Q: How can a small protein grip a surface of charged side chains, exposed backbone and scattered hydrophobic groups, with water competing for every polar contact? That is the problem at this site on a VapC family toxin from a bacterial type II toxin-antitoxin system.

The target sequence is MYNLRYLLDTHALLWLIDDSTLLGTAVKEVYLDEDNIIFLSMASIWEIAIKKSGKKLQIPGSLSEFVTNHVRGNKIDLMPIELNHLYQLENLMFNHKDPFDRLIISQAIAENIPVLSKDKAFDDYPVERVW

The starting minibinder, 92 residues long, is GELVVSALYVALDGSLVEEPILTIDVDDLELDDVVARVQGAIEAADAAHPDAGAFFFRITLTVNGKRRRSGIRPIGPSNIARIREHLRDLLR

Here is the predicted structure of the unmutated complex.
């Protein structure tokens, strides 16, 4: 059986760990299937860290506790940022301005995997979006 | 199909330890009976670990070798009350 790989954007992660009804139904089905491999970018961790530091985001516990309990506990694998991801970002069409999203999109393109995201702006790029 | 409920807690070294607390075959059970058994197992596990720091549960369903796995949920009255909803998601 071929295991499919997916990359969460930051908001999709937060809705997933909150068990939110706002989580897309296709994303829930992807997550419920234990054969699928779900990644989270280090860009999302960086975004969360910045927003928590600026008091614009509340997370359960410290960032360390959040990663241990909610990222790893939910069997979500962290995707490090590699040079080939940055080379992809350098050439990415400038269709929207969020630097965290642009890096996530670049990683998804470079790794040839779909993104789990509500944001239809991702459809402007050569990535498959699942929601 | 086989339903497994697991409790998860943080060990002294910071790792998350997962242990099964219920394993049942749901093929011949009504949803209400499954809900009651799951709720009872979680409540019993909670009572057995009164000094656990972070404490969660997870539900896994296996049908014909296909495994479906819920996210982890903090153990508490709100999430225990929502067990029917979680089971419907897994059985869908």
């Amino acid at each position: 059986m071929y295991n499919l790989r997916y990359l969460l954007d930051t908001h999709a992660l937060l809705w997933l760990i909150d068990d939110s009804t706002l989580l897309g139904t296709a994303v829930k089905e992807v997550y419920l299937d234990e054969d699928n491999i779900i990644f989270l970018s280090m860009a999302s961790i960086w975004e969360i860290a910045i927003k928590k530091s600026g008091k614009k985001l509340q997370i359960p516990g410290s960032l360390s506790e959040f990663v241990t309990n909610h990222v790893r506990g939910n069997k979500i694998d962290l995707m490090p940022i590699e040079l080939n991801h940055l080379y992809q970002l350098e050439n990415l069409m400038f269709n929207h301005k969020d630097p965290f999203d642009r890096l996530i999109i670049s990683q998804a393109i470079a790794e040839n995997i779909p993104v789990l995201s509500k944001d239809k702006a991702f459809d402007d790029y050569p990535v498959e979006r699942v929601w | 199909g086989e339903l497994v409920v697991s409790a998860l807690y943080v060990a002294l070294d910071g790792s998350l330890v997962e242990e099964p607390i219920l394993t049942i075959d749901v093929d011949d059970l009504e949803l209400d009976d499954v809900v009651a058994r799951v709720q009872g197992a979680i409540e019993a596990a909670d009572a057995a670990h009164p000094d656990a720091g972070a404490f969660f549960f997870r539900i896994t369903l296996t049908v014909n070798g296909k495994r479906r796995r819920s996210g982890i949920r903090p153990i508490g009255p709100s999430n225990i009350a929502r067990i029917r909803e979680h089971l419907r998601d897994l059985l869908r």

A: It has to replace that water with partners of suitable shape and charge. However plausible they seem, the structures and binding effects described here are predictions, not measurements. Residues belong to the binder unless marked as the target's.

Q: Phe56, on the third strand, rests against target Asn69, while loop residue Gly76 has no steady contact. How does mutating phenylalanine 56 to asparagine and glycine 76 to aspartate alter recognition?

A: Predicted recognition worsens sharply, and no reliable bound arrangement emerges. Losing the ring's broad packing surface may be responsible, though neither mutation is isolated.

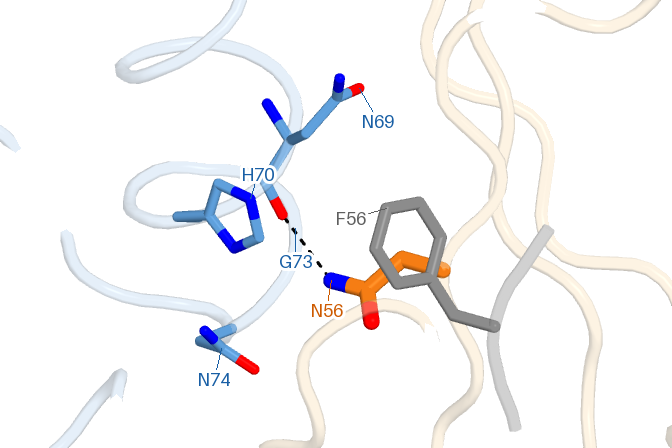
Phenylalanine 56 to asparagine, old side chain gray and new orange, with target Asn69, His70, Gly73 and Asn74 in blue. Here and below, any dashes link polar atoms that lie close in one sampled model; a bond that most other predictions lack is treated as absent in the text.

Q: His86, in the second helix, grazes target Asp19. What is the net effect of histidine 86 to glutamate with phenylalanine 56 to valine?

A: A large predicted loss in binding, leaving the binder's placement uncertain. Valine may be too short to replace the ring, and glutamate could repel target Asp19.

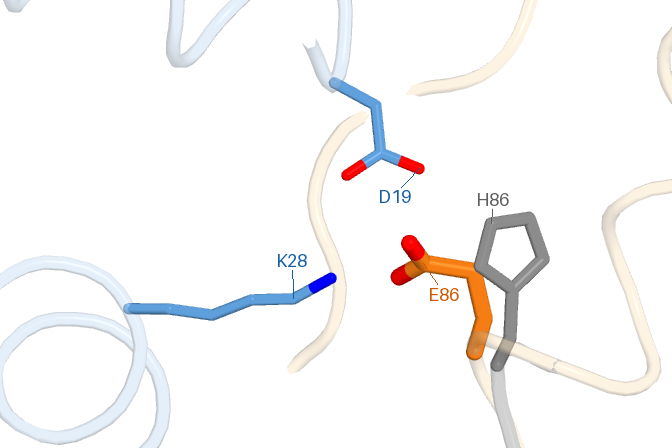
Histidine 86 to glutamate, with target Asp19 and Lys28.

Q: Is the target predicted to be bound less tightly after leucine 29 to isoleucine, glutamine 39 to arginine and glycine 76 to aspartate? Gln39 is in the first helix, the others in loops, and none steadily touches the target.

A: No, it is predicted to be held more tightly, so this becomes the running best. The new residues also lack steady contacts, leaving the gain unexplained. Tolerance of Asp76 here points to Asn56 as the first variant's problem.

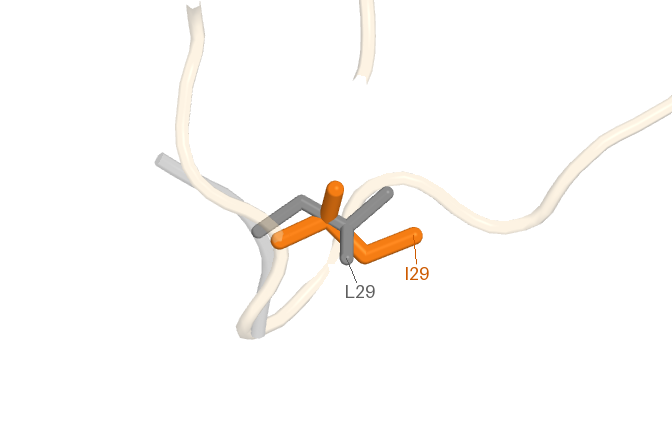
Leucine 29 to isoleucine, with no target residue near enough to draw.

Q: Leu16, on the second strand, brushes target Thr68, Asn69 and Gly73, and Asp89, in the second helix, forms a salt bridge with target Lys28. What is the expected outcome of leucine 16 to glycine and aspartate 89 to leucine?

A: Probably much diminished binding, with no convincing complex predicted. Leucine cannot keep the salt bridge, and flexible glycine may loosen the strand.

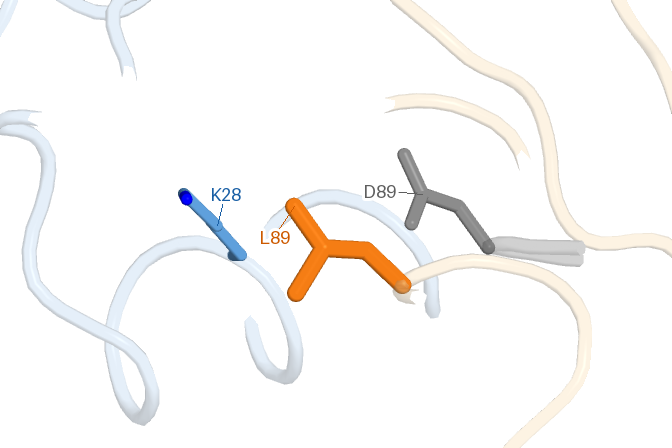
Aspartate 89 to leucine, with target Lys28.

Q: Phe56 currently lies against target Asn69 and His70, while Ser78, in the second helix, has no lasting contact. Is a variant with leucine 16 to isoleucine, phenylalanine 56 to asparagine and serine 78 to aspartate expected to be worse at binding?

A: Yes, it is predicted to be far worse, with no dependable docking. Losing Phe56 is again a suspect, though its companions may contribute.

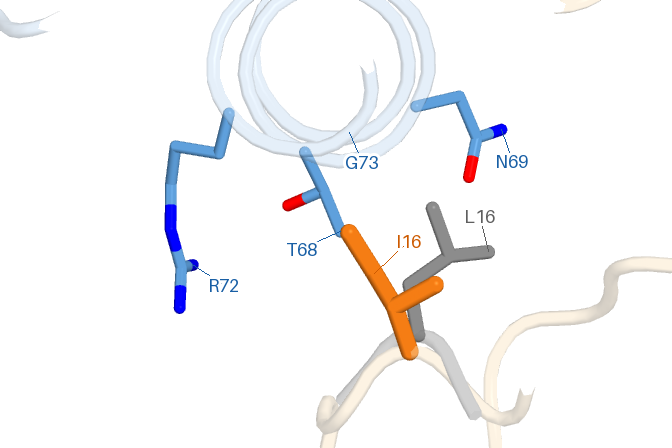
Leucine 16 to isoleucine, with target Thr68, Asn69, Arg72 and Gly73.

Q: Gly14, on the second strand, skims target Thr68. Arg69, on the fourth, pairs backbones with target Leu32, leans on target Glu34 and Lys75, and salt-bridges that glutamate. How do you rate glycine 14 to histidine with arginine 69 to glutamine?

A: Very harmful to predicted binding, most likely. His14 still only skims target Thr68. Gln69 keeps the backbone bond and glutamate packing but loses the salt bridge and lysine contact. Arg67 now lies near target Lys75, so repulsion may contribute.

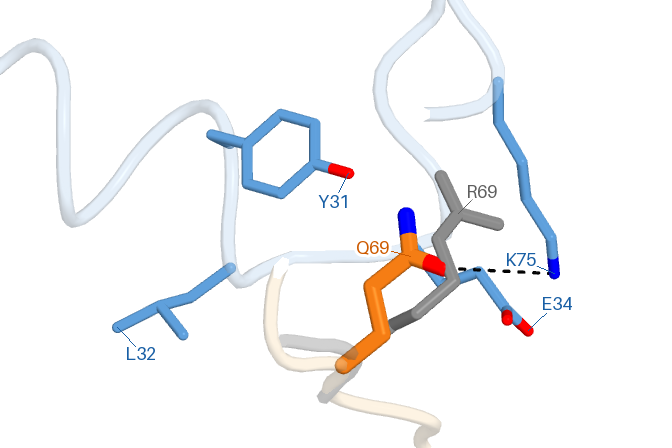
Arginine 69 to glutamine, with target Tyr31, Leu32, Glu34 and Lys75.

Q: Ser70, on the fourth strand, lightly touches target Tyr31 and Leu32, and Leu90, beside the salt-bridging Asp89, grazes that same leucine. How do serine 70 to threonine, aspartate 89 to proline and leucine 90 to arginine alter recognition?

A: Modelled recognition worsens greatly, and the binder finds no clear position. Proline removes the charge and may distort the helix, while arginine may fit poorly in a hydrophobic spot.

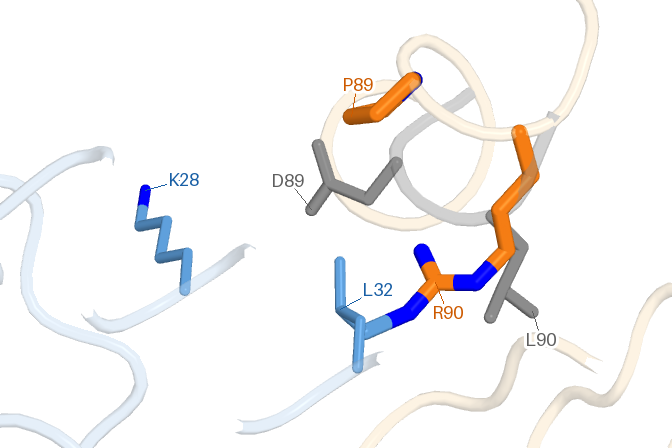
Aspartate 89 to proline and leucine 90 to arginine, with target Lys28 and Leu32.

Q: Loop residue Gly71 just reaches target Tyr31 and Asn74, while Ile80, in the second helix, has no steady contact. What is the net effect of glycine 71 to alanine and isoleucine 80 to serine?

A: Essentially no net effect is predicted, so neither is kept. Ala71 additionally brushes target Leu16, and Ser80 stays uninvolved. Arg69 trades its salt bridge and lysine contact for packing against target Tyr31 and a hydrogen bond to its backbone, suggesting that the bridge is replaceable.

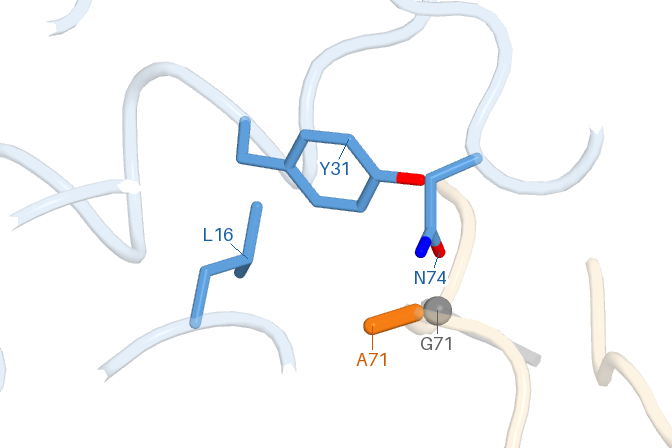
Glycine 71 to alanine, with target Leu16, Tyr31 and Asn74.

Q: Arg58, on the third strand, hydrogen-bonds to the backbone of target Gly73 and lies against target Lys75 despite their like charges. Is the target expected to be bound less tightly after arginine 58 to tyrosine and leucine 16 to phenylalanine?

A: Yes, it is predicted to be held far less tightly, with no trustworthy pose. Arginine's hydrogen bond may outweigh the repulsion, or the new rings may crowd the site.

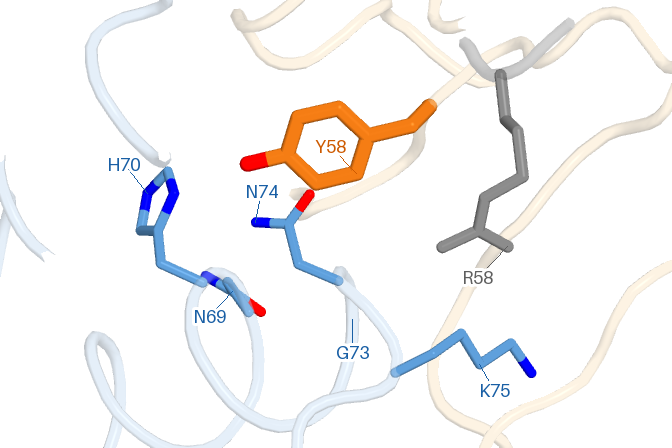
Arginine 58 to tyrosine, overlaid on the earlier design's pose, with target Gly73, Asn74 and Lys75.

Q: Arg68, on the fourth strand, salt-bridges target Glu29 and rests on target Leu32, and loop residue Arg73 pairs with target Asp19. What is expected from phenylalanine 56 to methionine, arginine 68 to phenylalanine and arginine 73 to histidine?

A: Probably greatly diminished binding, with no well-defined complex computed. Removing positive partners for the target's acids is a plausible cause, alongside losing Phe56.

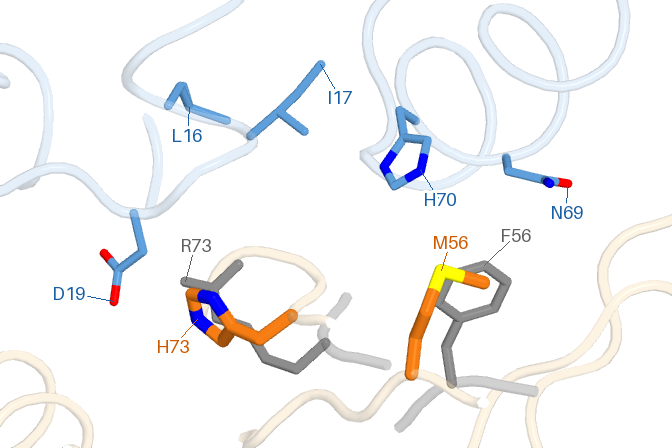
Arginine 73 to histidine and phenylalanine 56 to methionine, with target Asp19, Asn69 and His70.

Q: Leu61, on the third strand, makes no steady target contact. Is leucine 61 to alanine with phenylalanine 56 to asparagine worse than the running best?

A: Yes, far worse in predicted binding. Neither new residue holds a contact, so the packing against target Asn69 and His70 disappears. Lys66, Arg68 and Arg69 each lose a salt bridge, and Arg69's new bonds to the backbone of target Tyr31 and Asn36 apparently cannot compensate. The ring may help seat the whole binder.

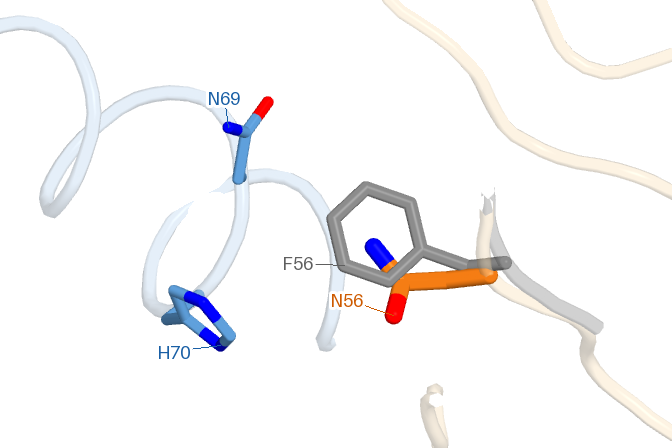
Phenylalanine 56 to asparagine, with target Asn69 and His70.

Q: Rate arginine 58 to alanine with arginine 68 to methionine, which replace the partners of target Gly73 and Glu29.

A: Most likely very harmful to computed binding, with no credible docking. Neither replacement can reproduce arginine's polar bonds, which may explain the loss.

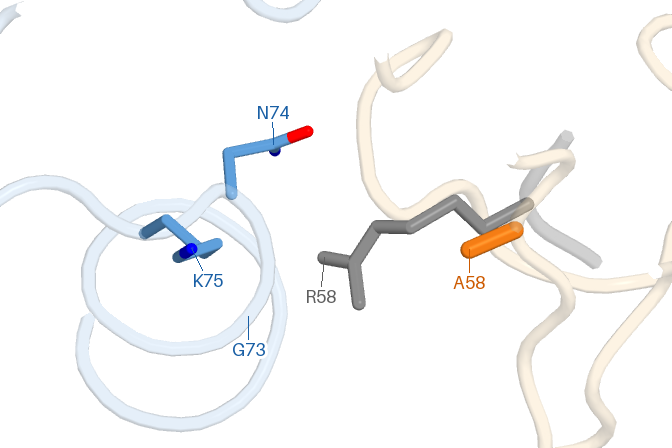
Arginine 58 to alanine, with target Gly73, Asn74 and Lys75.

Q: Loop residue Ala52 has no steady contact, and Gly71 only faint ones. How do alanine 52 to arginine and glycine 71 to alanine alter recognition?

A: Predicted recognition improves, and both mutations join the running best. Arg52 has no steady partner, but Ala71 settles against target Tyr31. Arg73 gains hydrogen bonds to the backbone of target Leu16 and Ile17, His86 bonds to target Asp19, and Arg58 stops packing against target Lys75. The added methyl may improve the fit, but Ala71 brings no gain alongside Ser80, so it cannot take sole credit.

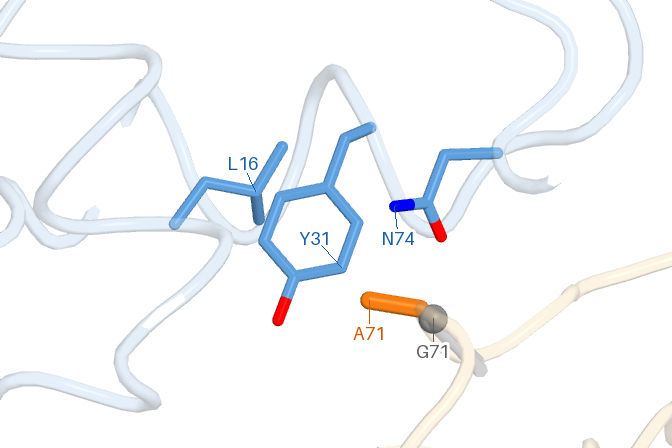
Glycine 71 to alanine, with target Leu16, Tyr31 and Asn74.

Q: Loop residue Ile72 sits against target Gly73 and makes a backbone hydrogen bond to target Asn74, while nearby Ile75 has no steady contact. What is the net effect of phenylalanine 56 to arginine, isoleucine 72 to glycine and isoleucine 75 to aspartate?

A: A large net loss in predicted binding, with no reliable placement. Stripping these hydrophobic side chains could undermine both interface packing and the loop's shape.

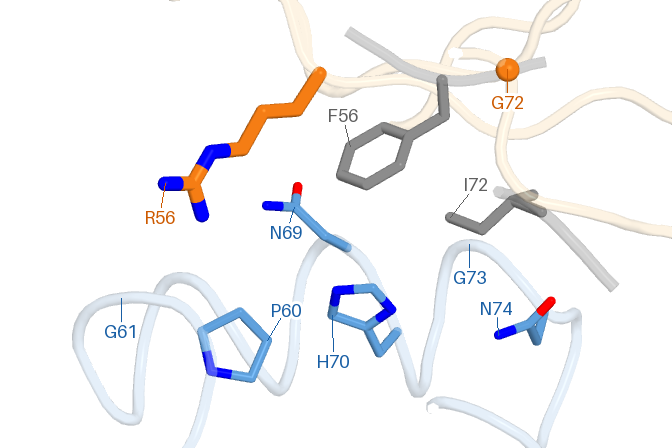
Phenylalanine 56 to arginine and isoleucine 72 to glycine, overlaid on the earlier pose, with target Asn69, His70, Gly73 and Asn74.

Q: On the fourth strand, Arg67 and Arg69 pair backbones with target Glu34 and Leu32 respectively, and both salt-bridge that glutamate. Will predicted binding be less tight after arginine 67 to glutamine and arginine 69 to lysine?

A: Yes, much less tight by prediction, and the complex is poorly defined. Glutamine drops a charge, while lysine keeps one but lacks arginine's flat hydrogen-bonding group. Either could matter.

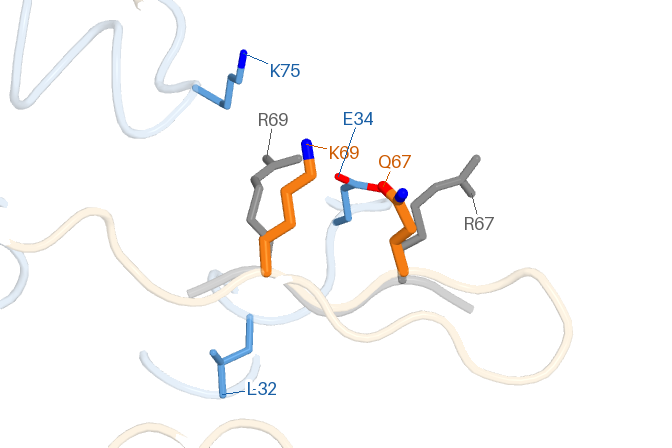
Arginine 67 to glutamine and arginine 69 to lysine, overlaid on the earlier pose, with target Leu32, Glu34 and Lys75.

Q: Neither Leu61 nor Ile83, in the second helix, steadily touches the target. What is the expected outcome of leucine 61 to alanine and isoleucine 83 to valine?

A: Probably improved binding, according to the prediction, making this the running best. Neither new residue engages the target, so the benefit is presumably indirect. Arg69 again exchanges its salt bridge and lysine contact for target Tyr31. Tolerance of Ala61 further implicates Asn56 in their earlier pairing.

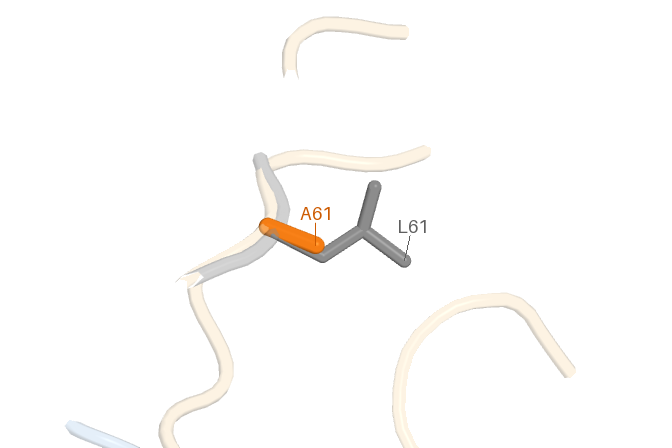
Leucine 61 to alanine, with no target residue near enough to draw.

Q: Which design is best overall?

A: This one, carrying Ile29, Arg39, Arg52, Ala61, Ala71, Asp76 and Val83. It is predicted to bind far better than the start, with a confidently modelled interface.

Its sequence is GELVVSALYVALDGSLVEEPILTIDVDDIELDDVVARVRGAIEAADAAHPDRGAFFFRITATVNGKRRRSAIRPIDPSNIARVREHLRDLLR

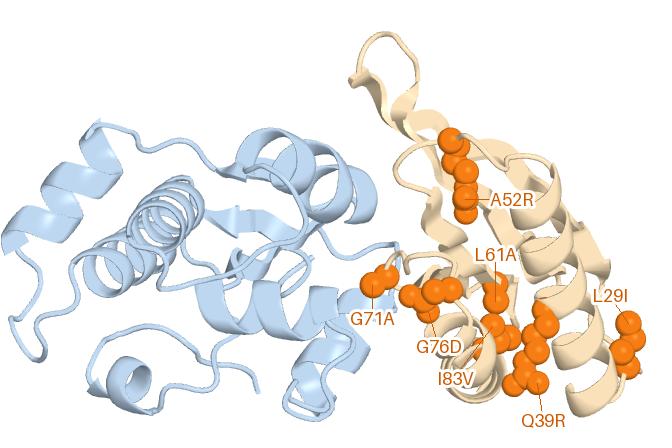
The whole final complex, target pale blue and binder pale orange, with side chains that differ from the start as orange spheres.

Q: What does this target want from a binder?

A: The predictions favor a positively charged strand that pairs with the backbone of target Leu32 and Glu34. Along it, Lys66 and Arg67 meet target Asp33, Glu34 and Asp35, while Arg68 and Arg69 lie against target Leu32 and Tyr31. Arg73, Arg82 and His86 surround target Asp19, Arg58 bonds to the backbone of target Gly73, and the acidic Glu18 and Asp89 answer target Lys75 and Lys28.

For packing, they favor aromatic Phe56 against target Asn69 and His70, small Ala71 against target Tyr31, and hydrophobic Ile72 against target Gly73. They disfavor replacing Phe56, Asp89 or the interface arginines tested, although those mutations always come with others. The predicted gains preserve these contacts and mostly change residues that do not touch the target.